Designing a helical minibinder against phosphohistidine phosphatase SixA

This site on SixA, from an unclassified Candidatus Omnitrophota bacterium, poses a problem of mixed chemistry. Arginines and histidines lie among loops bearing both acidic side chains and prolines, so a binder must accommodate opposite charges and nonpolar surface while paying to strip water from any polar group it buries.

Target sequence: MKLYLMRHGDAVGPHEDPDRSLSAQGKLDVGKIAQFLKRARVQASEIFHSDKKRAKETAILVKSLINLPAKLTQRDCLGPDDPIDMIFNELTDRQEDLLIVGHLPFLPRLISKLVVGEEDKHVISLGTGTVVAMYRDASRHWQIVWVVSPELA

The starting binder, a helical protein of 83 residues: MSKDEIIIRRIEELIDKVKNGEEEQDKNDYEDLIEDALDYAKKNKGFSKEEVDLIEKYYKEVSKYPDKRLEILLKLLKIFKKK

Backbone model:
């Protein structure tokens, strides 16, 4: 099963926009990473995103820019400081390939739990717009396949 | 872990990063934390109106005044650890 974890693009600060929509730079960065995802032939049946506008906008842009025929699904359990347990348990038996758009520290904690079995092992650093590709094998071991930031895209 | 324990641990992690000069220049990290702290405090009867107003002030200030990040995080931690 293939899993893609993406941190939202750069957002406007709350003193300028209380909804923290994507900044102009955030939209450009998401555009760069979307071009890479298209070249890499990334596929998913569904895109989960948090209820934050910056995550929703990122998910919408990625789906549109790479013409991904995935269902967009908002999840209430994907906030920056939400417990990872619901998503971790759901991923154990999921068969359909998935893209999740989320936040720090949620995404690194999830990755740590999937790979090493503990959520607090600081194993990865994610800038805004960065995507981590992961694979669950037949033995239910999770591996990181690649990590790409917008600067490298 | 519970939501409040996750928030406290994250505040402590960011304090350590700022103190050690390891902070990322990515303002979204600090804004995300204080946004979640504010949302949690608004829904939790254990936080007074004055505490919620302070957390909202810190939320707006944390990216506007980068030099105040450590001060803001320490004050935020004090509010949460008293609960």
């Amino acid at each position: 099963m293939k899993l893609y974890l993406m941190r939202h693009g750069d957002a406007v600060g709350p003193h300028e926009d209380p909804d923290r929509s994507l900044s102009a730079q955030g939209k450009l960065d998401v555009g760069k990473i979307a071009q890479f995802l298209k070249r890499a032939r990334v596929q998913a049946s569904e895109i989960f995103h948090s209820d934050k506008k910056r995550a929703k906008e990122t998910a919408i842009l990625v789906k549109s820019l790479i013409n991904l025929p995935a269902k967009l699904t908002q999840r209430d359990c994907l906030g920056p400081d939400d417990p990872i347990d619901m998503i971790f348990n759901e991923l154990t038996d999921r068969q359909e390939d998935l893209l999740i758009v989320g936040h720090l520290p949620f995404l690194p904690r999830l990755i740590s739990k999937l790979v090493v079995g503990e959520e607090d092992k600081h194993v990865i650093s994610l800038g805004t717009g960065t995507v981590v590709a992961m694979y669950r094998d037949a033995s239910r071991h999770w591996q990181i396949v690649w990590v790409v930031s917008p600067e490298l895209a | 872990m519970s939501k409040d324990e996750i928030i406290i641990r994250r505040i402590e992690e960011l304090i350590d990063k700022v103190k050690n000069g390891e902070e990322e220049q990515d303002k979204n990290d600090y804004e995300d934390l204080i946004e979640d702290a504010l949302d949690y405090a608004k829904k939790n009867k254990g936080f007074s109106k004055e505490e919620v107003d302070l957390i909202e002030k810190y939320y707006k200030e944390v990216s506007k005044y980068p030099d105040k990040r450590l001060e803001i995080l320490l004050k935020l931690l004090k509010i949460f650890k008293k609960k």

All structures and binding effects here are computed, not measured. Each variant is built on, and compared with, the incumbent, the best design up to that point. Substitutions are always in the binder.

In the event of isoleucine 6 to valine and arginine 10 to glutamine, both in helix 1, predicted affinity increases. Val6 stays against the target's Asp81 and trades its Pro83 for Pro105, which Gln10 touches as the arginine did. Shedding positive charge may help in the neighborhood of the target's Arg109, though the two effects cannot be separated. This variant becomes the incumbent.

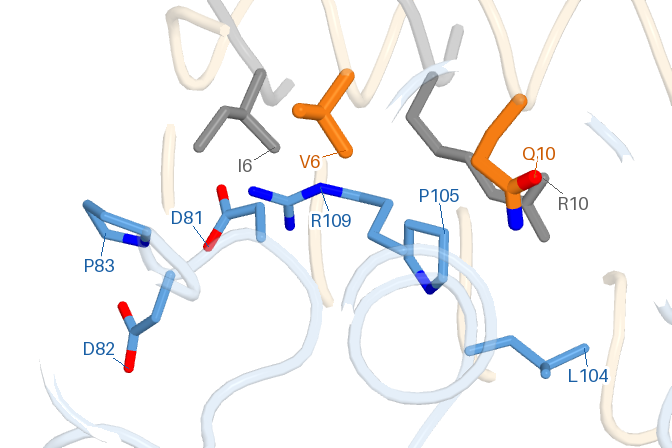
Isoleucine 6 to valine and arginine 10 to glutamine near the target's Asp81, Pro83, Pro105 and Arg109, with old side chains gray, new ones orange and target residues blue. Throughout, dashed lines are the polar contacts of just the one model drawn; only those that persist from model to model count as bonds in the text.

Following methionine 1 to histidine, lysine 27 to histidine and aspartate 32 to tyrosine, the binder is expected to bind far less tightly, and it can no longer be placed reliably on the target. Met1 only grazed the target's Glu119, while Lys27 engaged its Asp10 and Ala11. Asp32, in helix 2, formed salt bridges with the target's Arg7, Arg20 and Arg54 and a hydrogen bond with His8. Putting a bulky neutral ring in that basic pocket is the likeliest cause. The incumbent stands.

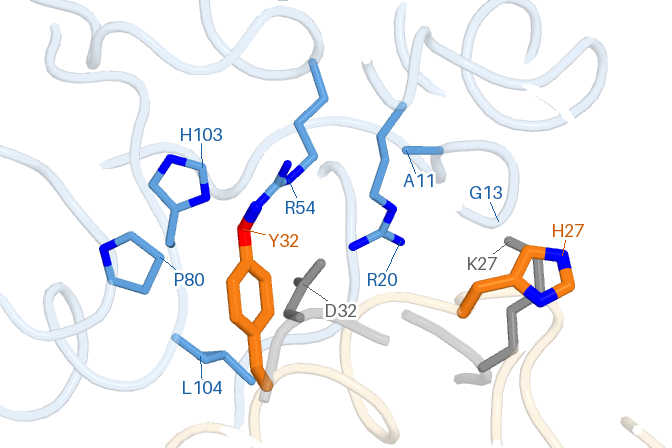
Aspartate 32 to tyrosine and lysine 27 to histidine, with the target's Ala11, Arg20, Arg54 and His103.

Under lysine 27 to asparagine, modelled binding is about the same. The helix 2 lysine paired with the target's Asp10 and hydrogen bonded to the Ala11 backbone, whereas the shorter asparagine makes no lasting contact. Those interactions appear dispensable, but the substitution is not kept.

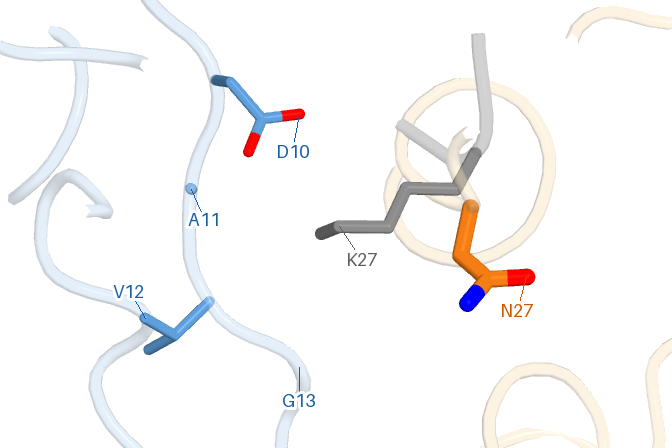
Lysine 27 to asparagine beside the target's Asp10 through Gly13.

In the event of glutamine 10 to isoleucine and lysine 64 to leucine, affinity is predicted to decrease. Leu64, in helix 3, touches the target's His15 as the lysine did. Ile10, however, loses the target's Pro105, and the binder's Lys3 lets go of the target's Asp81 and Asp82. A loosened helix 1 may be responsible, and both substitutions are dropped.

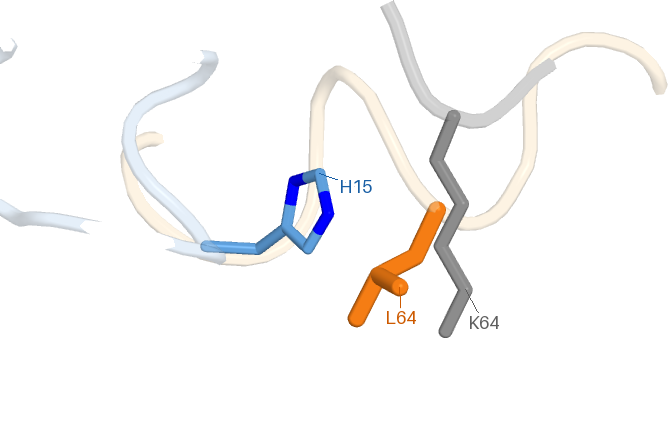
Lysine 64 to leucine next to the target's His15.

Following glutamate 13 to phenylalanine, the binder is predicted to bind more tightly. This helix 1 glutamate lay against the target's His122 and hydrogen bonded to it. Phenylalanine keeps the contact without the hydrogen bond, suggesting that an aromatic face suits the histidine ring better than a carboxylate that is costly to desolvate. Phe13 joins the incumbent.

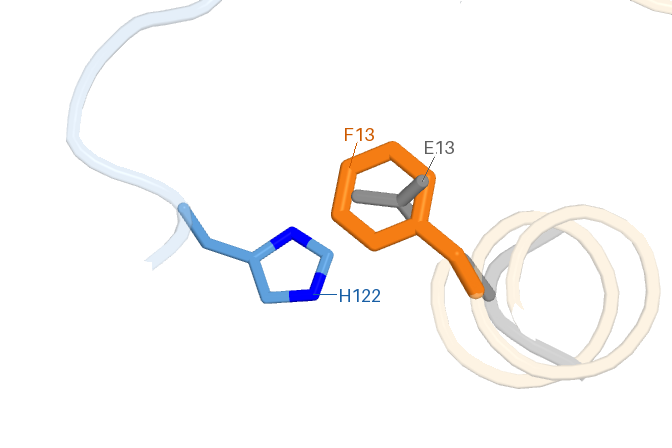
Glutamate 13 to phenylalanine at the target's His122.

Under aspartate 29 to phenylalanine, computed binding is worse. The helix 2 residue exchanges a salt bridge with the target's Arg7 for nonpolar contact with its Leu104, and the binder's Asp26 loses its hydrogen bonds to the target's Thr128. The new contact apparently cannot make up for taking a counterion from the arginine, so Asp29 stays.

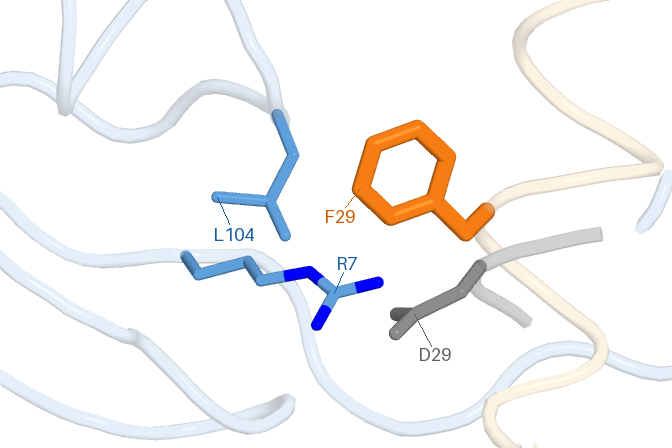
Aspartate 29 to phenylalanine with the target's Arg7 and Leu104.

In the event of valine 6 to phenylalanine, arginine 9 to alanine and lysine 27 to glutamate, predicted affinity falls sharply. Phe6 retains the target's Asp81 and Arg109 but loses Pro105, Ala9 gives up a salt bridge with the target's Asp120, and Glu27 forfeits the bond to the target's Ala11 backbone. Since Lys27's contacts were dispensable earlier, suspicion falls on helix 1, although the new acid could also repel the target's Asp10. None is retained.

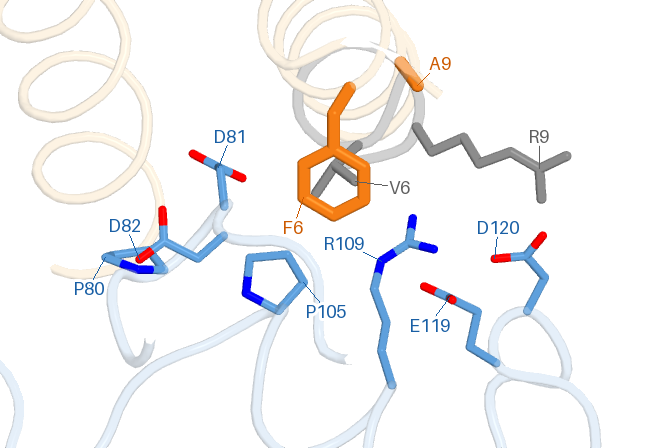
Valine 6 to phenylalanine and arginine 9 to alanine, with the target's Asp81, Pro105, Arg109 and Asp120.

Following aspartate 39 to asparagine, the binder should bind about as tightly as the incumbent, by prediction. A salt bridge from helix 2 to the target's Lys52 fades to a glancing touch, perhaps cheaply because the binder's Glu35 also serves that lysine. The incumbent keeps Asp39.

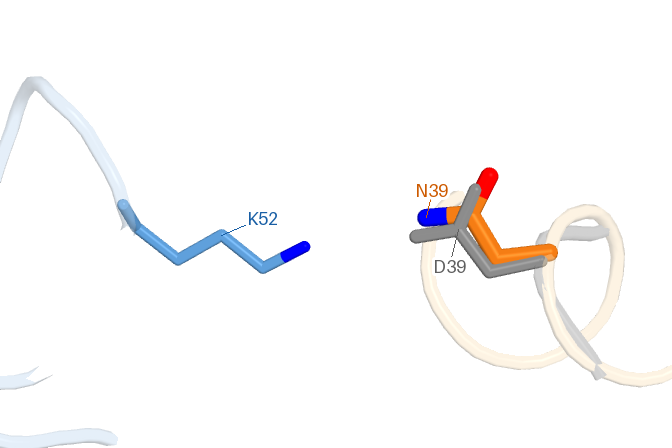
Aspartate 39 to asparagine near the target's Lys52.

Under aspartate 36 to threonine, lysine 60 to tyrosine and serine 63 to alanine, modelled binding is better. Thr36, in helix 2, still rests against the target's Pro80 and Asp81, without setting one acid beside another. In helix 3, the old residues only brushed the target's His15, whereas Tyr60 covers both His15 and Pro14, and Ala63 also meets Pro14. Relieved repulsion and added nonpolar contact could each contribute, and all three substitutions are carried forward.

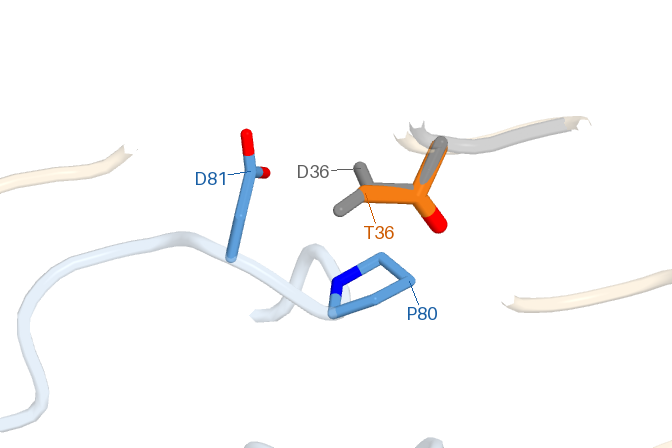
Aspartate 36 to threonine beside the target's Pro80 and Asp81.

In the event of glutamine 25 to tyrosine and tyrosine 40 to phenylalanine, predicted affinity stays put. Loop position 25 has no persistent target contact either way, and position 40 in helix 2 only skims the target's Asp81 with or without its hydroxyl. Neither is adopted.

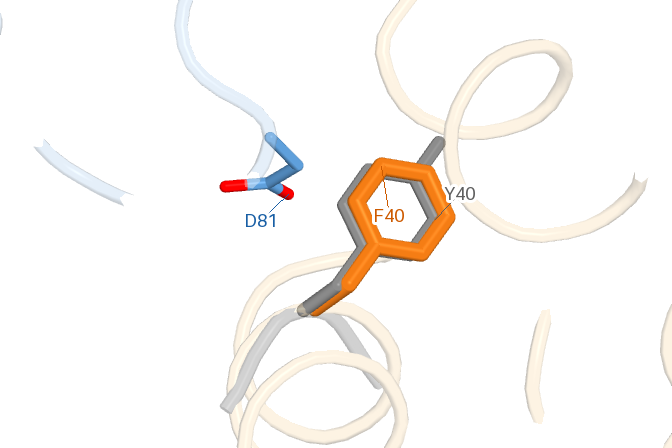
Tyrosine 40 to phenylalanine near the target's Asp81.

Following isoleucine 7 to leucine, glutamate 31 to lysine and threonine 36 to valine, the binder is expected to bind much less tightly. Leu7 loses the target's Asp81, while Val36 keeps the threonine's contacts. Lys31, in helix 2, gains a hydrogen bond to the target's Ala11 backbone but turns a salt bridge with its Arg20 into a meeting of positive charges. That repulsion is a plausible cause, though it is not tested alone. The variant is discarded.

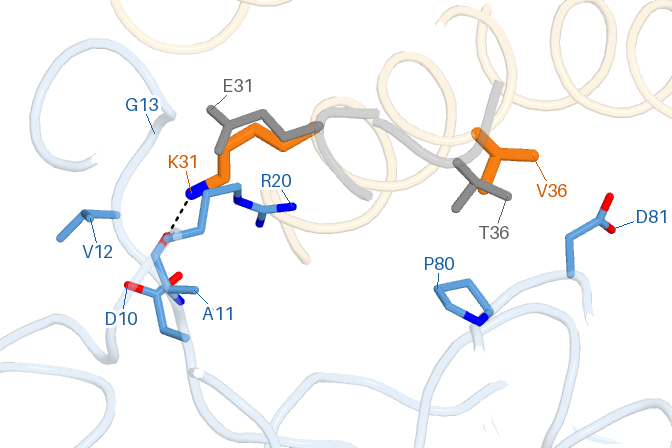
Glutamate 31 to lysine and threonine 36 to valine, with the target's Ala11, Arg20, Pro80 and Asp81.

Under aspartate 26 to glycine, computed binding is essentially unaffected. This loop aspartate hydrogen bonded to the target's Thr128 but also sat near its like-charged Asp10. Glycine does neither, so loss and relief may cancel. Asp26 remains.

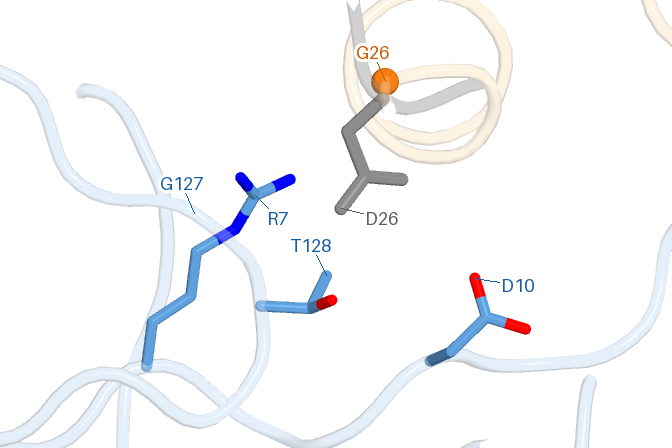
Aspartate 26 to glycine near the target's Arg7, Asp10 and Thr128.

In the event of glutamate 31 to valine, affinity is predicted to hold about level. Valine leans on the target's Arg20 in place of the salt bridge, and the binder's Glu35 picks up that arginine, which may compensate. The incumbent is unchanged.

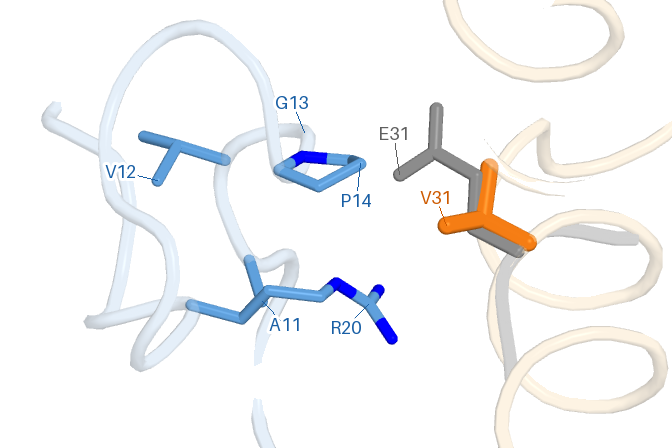
Glutamate 31 to valine with the target's Pro14 and Arg20.

Following valine 6 to threonine and asparagine 28 to serine, the binder is modelled to bind less tightly. Thr6 keeps the valine's neighbors, though with a more polar surface. Asn28, in helix 2, hydrogen bonded to the target's Asp10, Arg20 and Ala11 backbone and touched its Thr128, whereas the shorter serine reaches only Asp10. The thinned network is the more evident explanation, and neither substitution is kept.

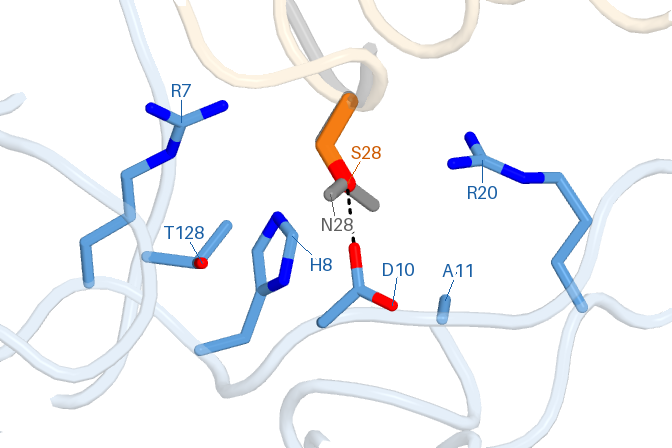
Asparagine 28 to serine among the target's Asp10, Ala11, Arg20 and Thr128.

Under lysine 17 to leucine and aspartate 32 to histidine, predicted binding is far worse, with no dependable bound arrangement. Lys17, in helix 1, had no regular contact with the target. Histidine, like tyrosine earlier, is larger than Asp32 and lacks its negative charge, which again points to the target's arginine pocket. The incumbent stands.

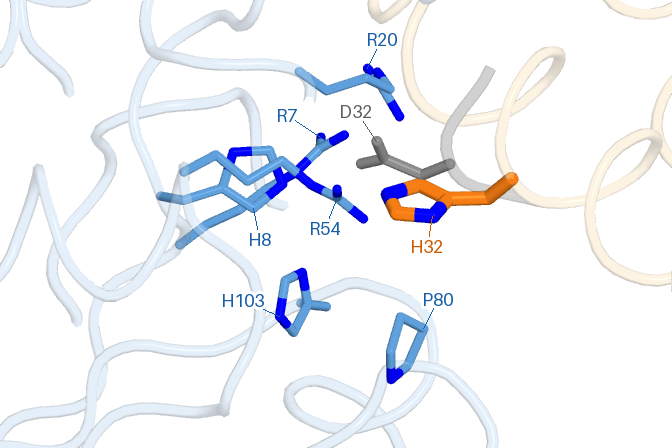
Aspartate 32 to histidine among the target's Arg7, His8, Arg20 and Arg54.

In the event of glutamine 10 to glycine and glutamate 31 to glutamine, predicted affinity decreases. Gly10 loses the target's Pro105 and may destabilize helix 1. Gln31 trades its salt bridge for simple contact with the target's Arg20 and Pro14. Because neutral valine was tolerated at 31, the glycine is the likelier cause. Both are dropped.

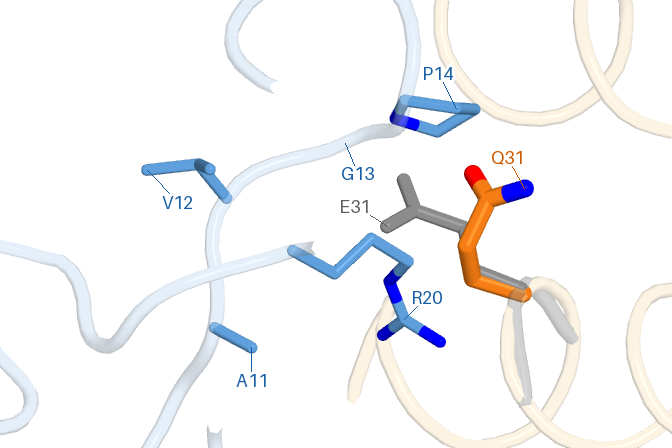
Glutamate 31 to glutamine beside the target's Pro14 and Arg20.

The best design overall therefore carries Val6, Gln10, Phe13, Thr36, Tyr60 and Ala63. It is predicted to bind far better than the starting binder, with a confidently modelled interface.

Final sequence: MSKDEVIIRQIEFLIDKVKNGEEEQDKNDYEDLIETALDYAKKNKGFSKEEVDLIEKYYYEVAKYPDKRLEILLKLLKIFKKK

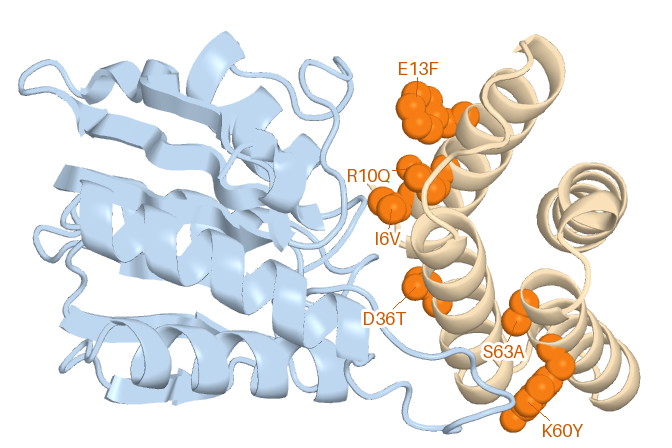
The final complex, with the target pale blue, the binder pale orange and side chains that differ from the start as orange spheres.

The predictions favor a binder whose helix 2 brings small acids to the target's arginines: Asp32 for Arg7, Arg20 and Arg54, and Asp29 for Arg7. Beside them, the binder's Asn28 supplies a hydrogen-bond network and Glu35 pairs with the target's Lys52 and Arg54. Rings at binder positions 29 and 32 are best avoided, as is, probably, a positive charge at 31. Positions 26, 27, 31 and 39 each tolerate a neutral replacement.

Around that charged center, the predictions favor close, uncharged contact, most clearly an aromatic side chain at binder position 13 against the target's His122. With support only from combined substitutions, they also favor compact Val6 and longer Gln10 at the target's Pro105, neutral Thr36 beside its Asp81, and Tyr60 and Ala63 over its Pro14. Bulk at position 6, loss of Arg9's salt bridge to the target's Asp120, and side chains at 10 that lose touch with Pro105 all accompany weaker predicted binding.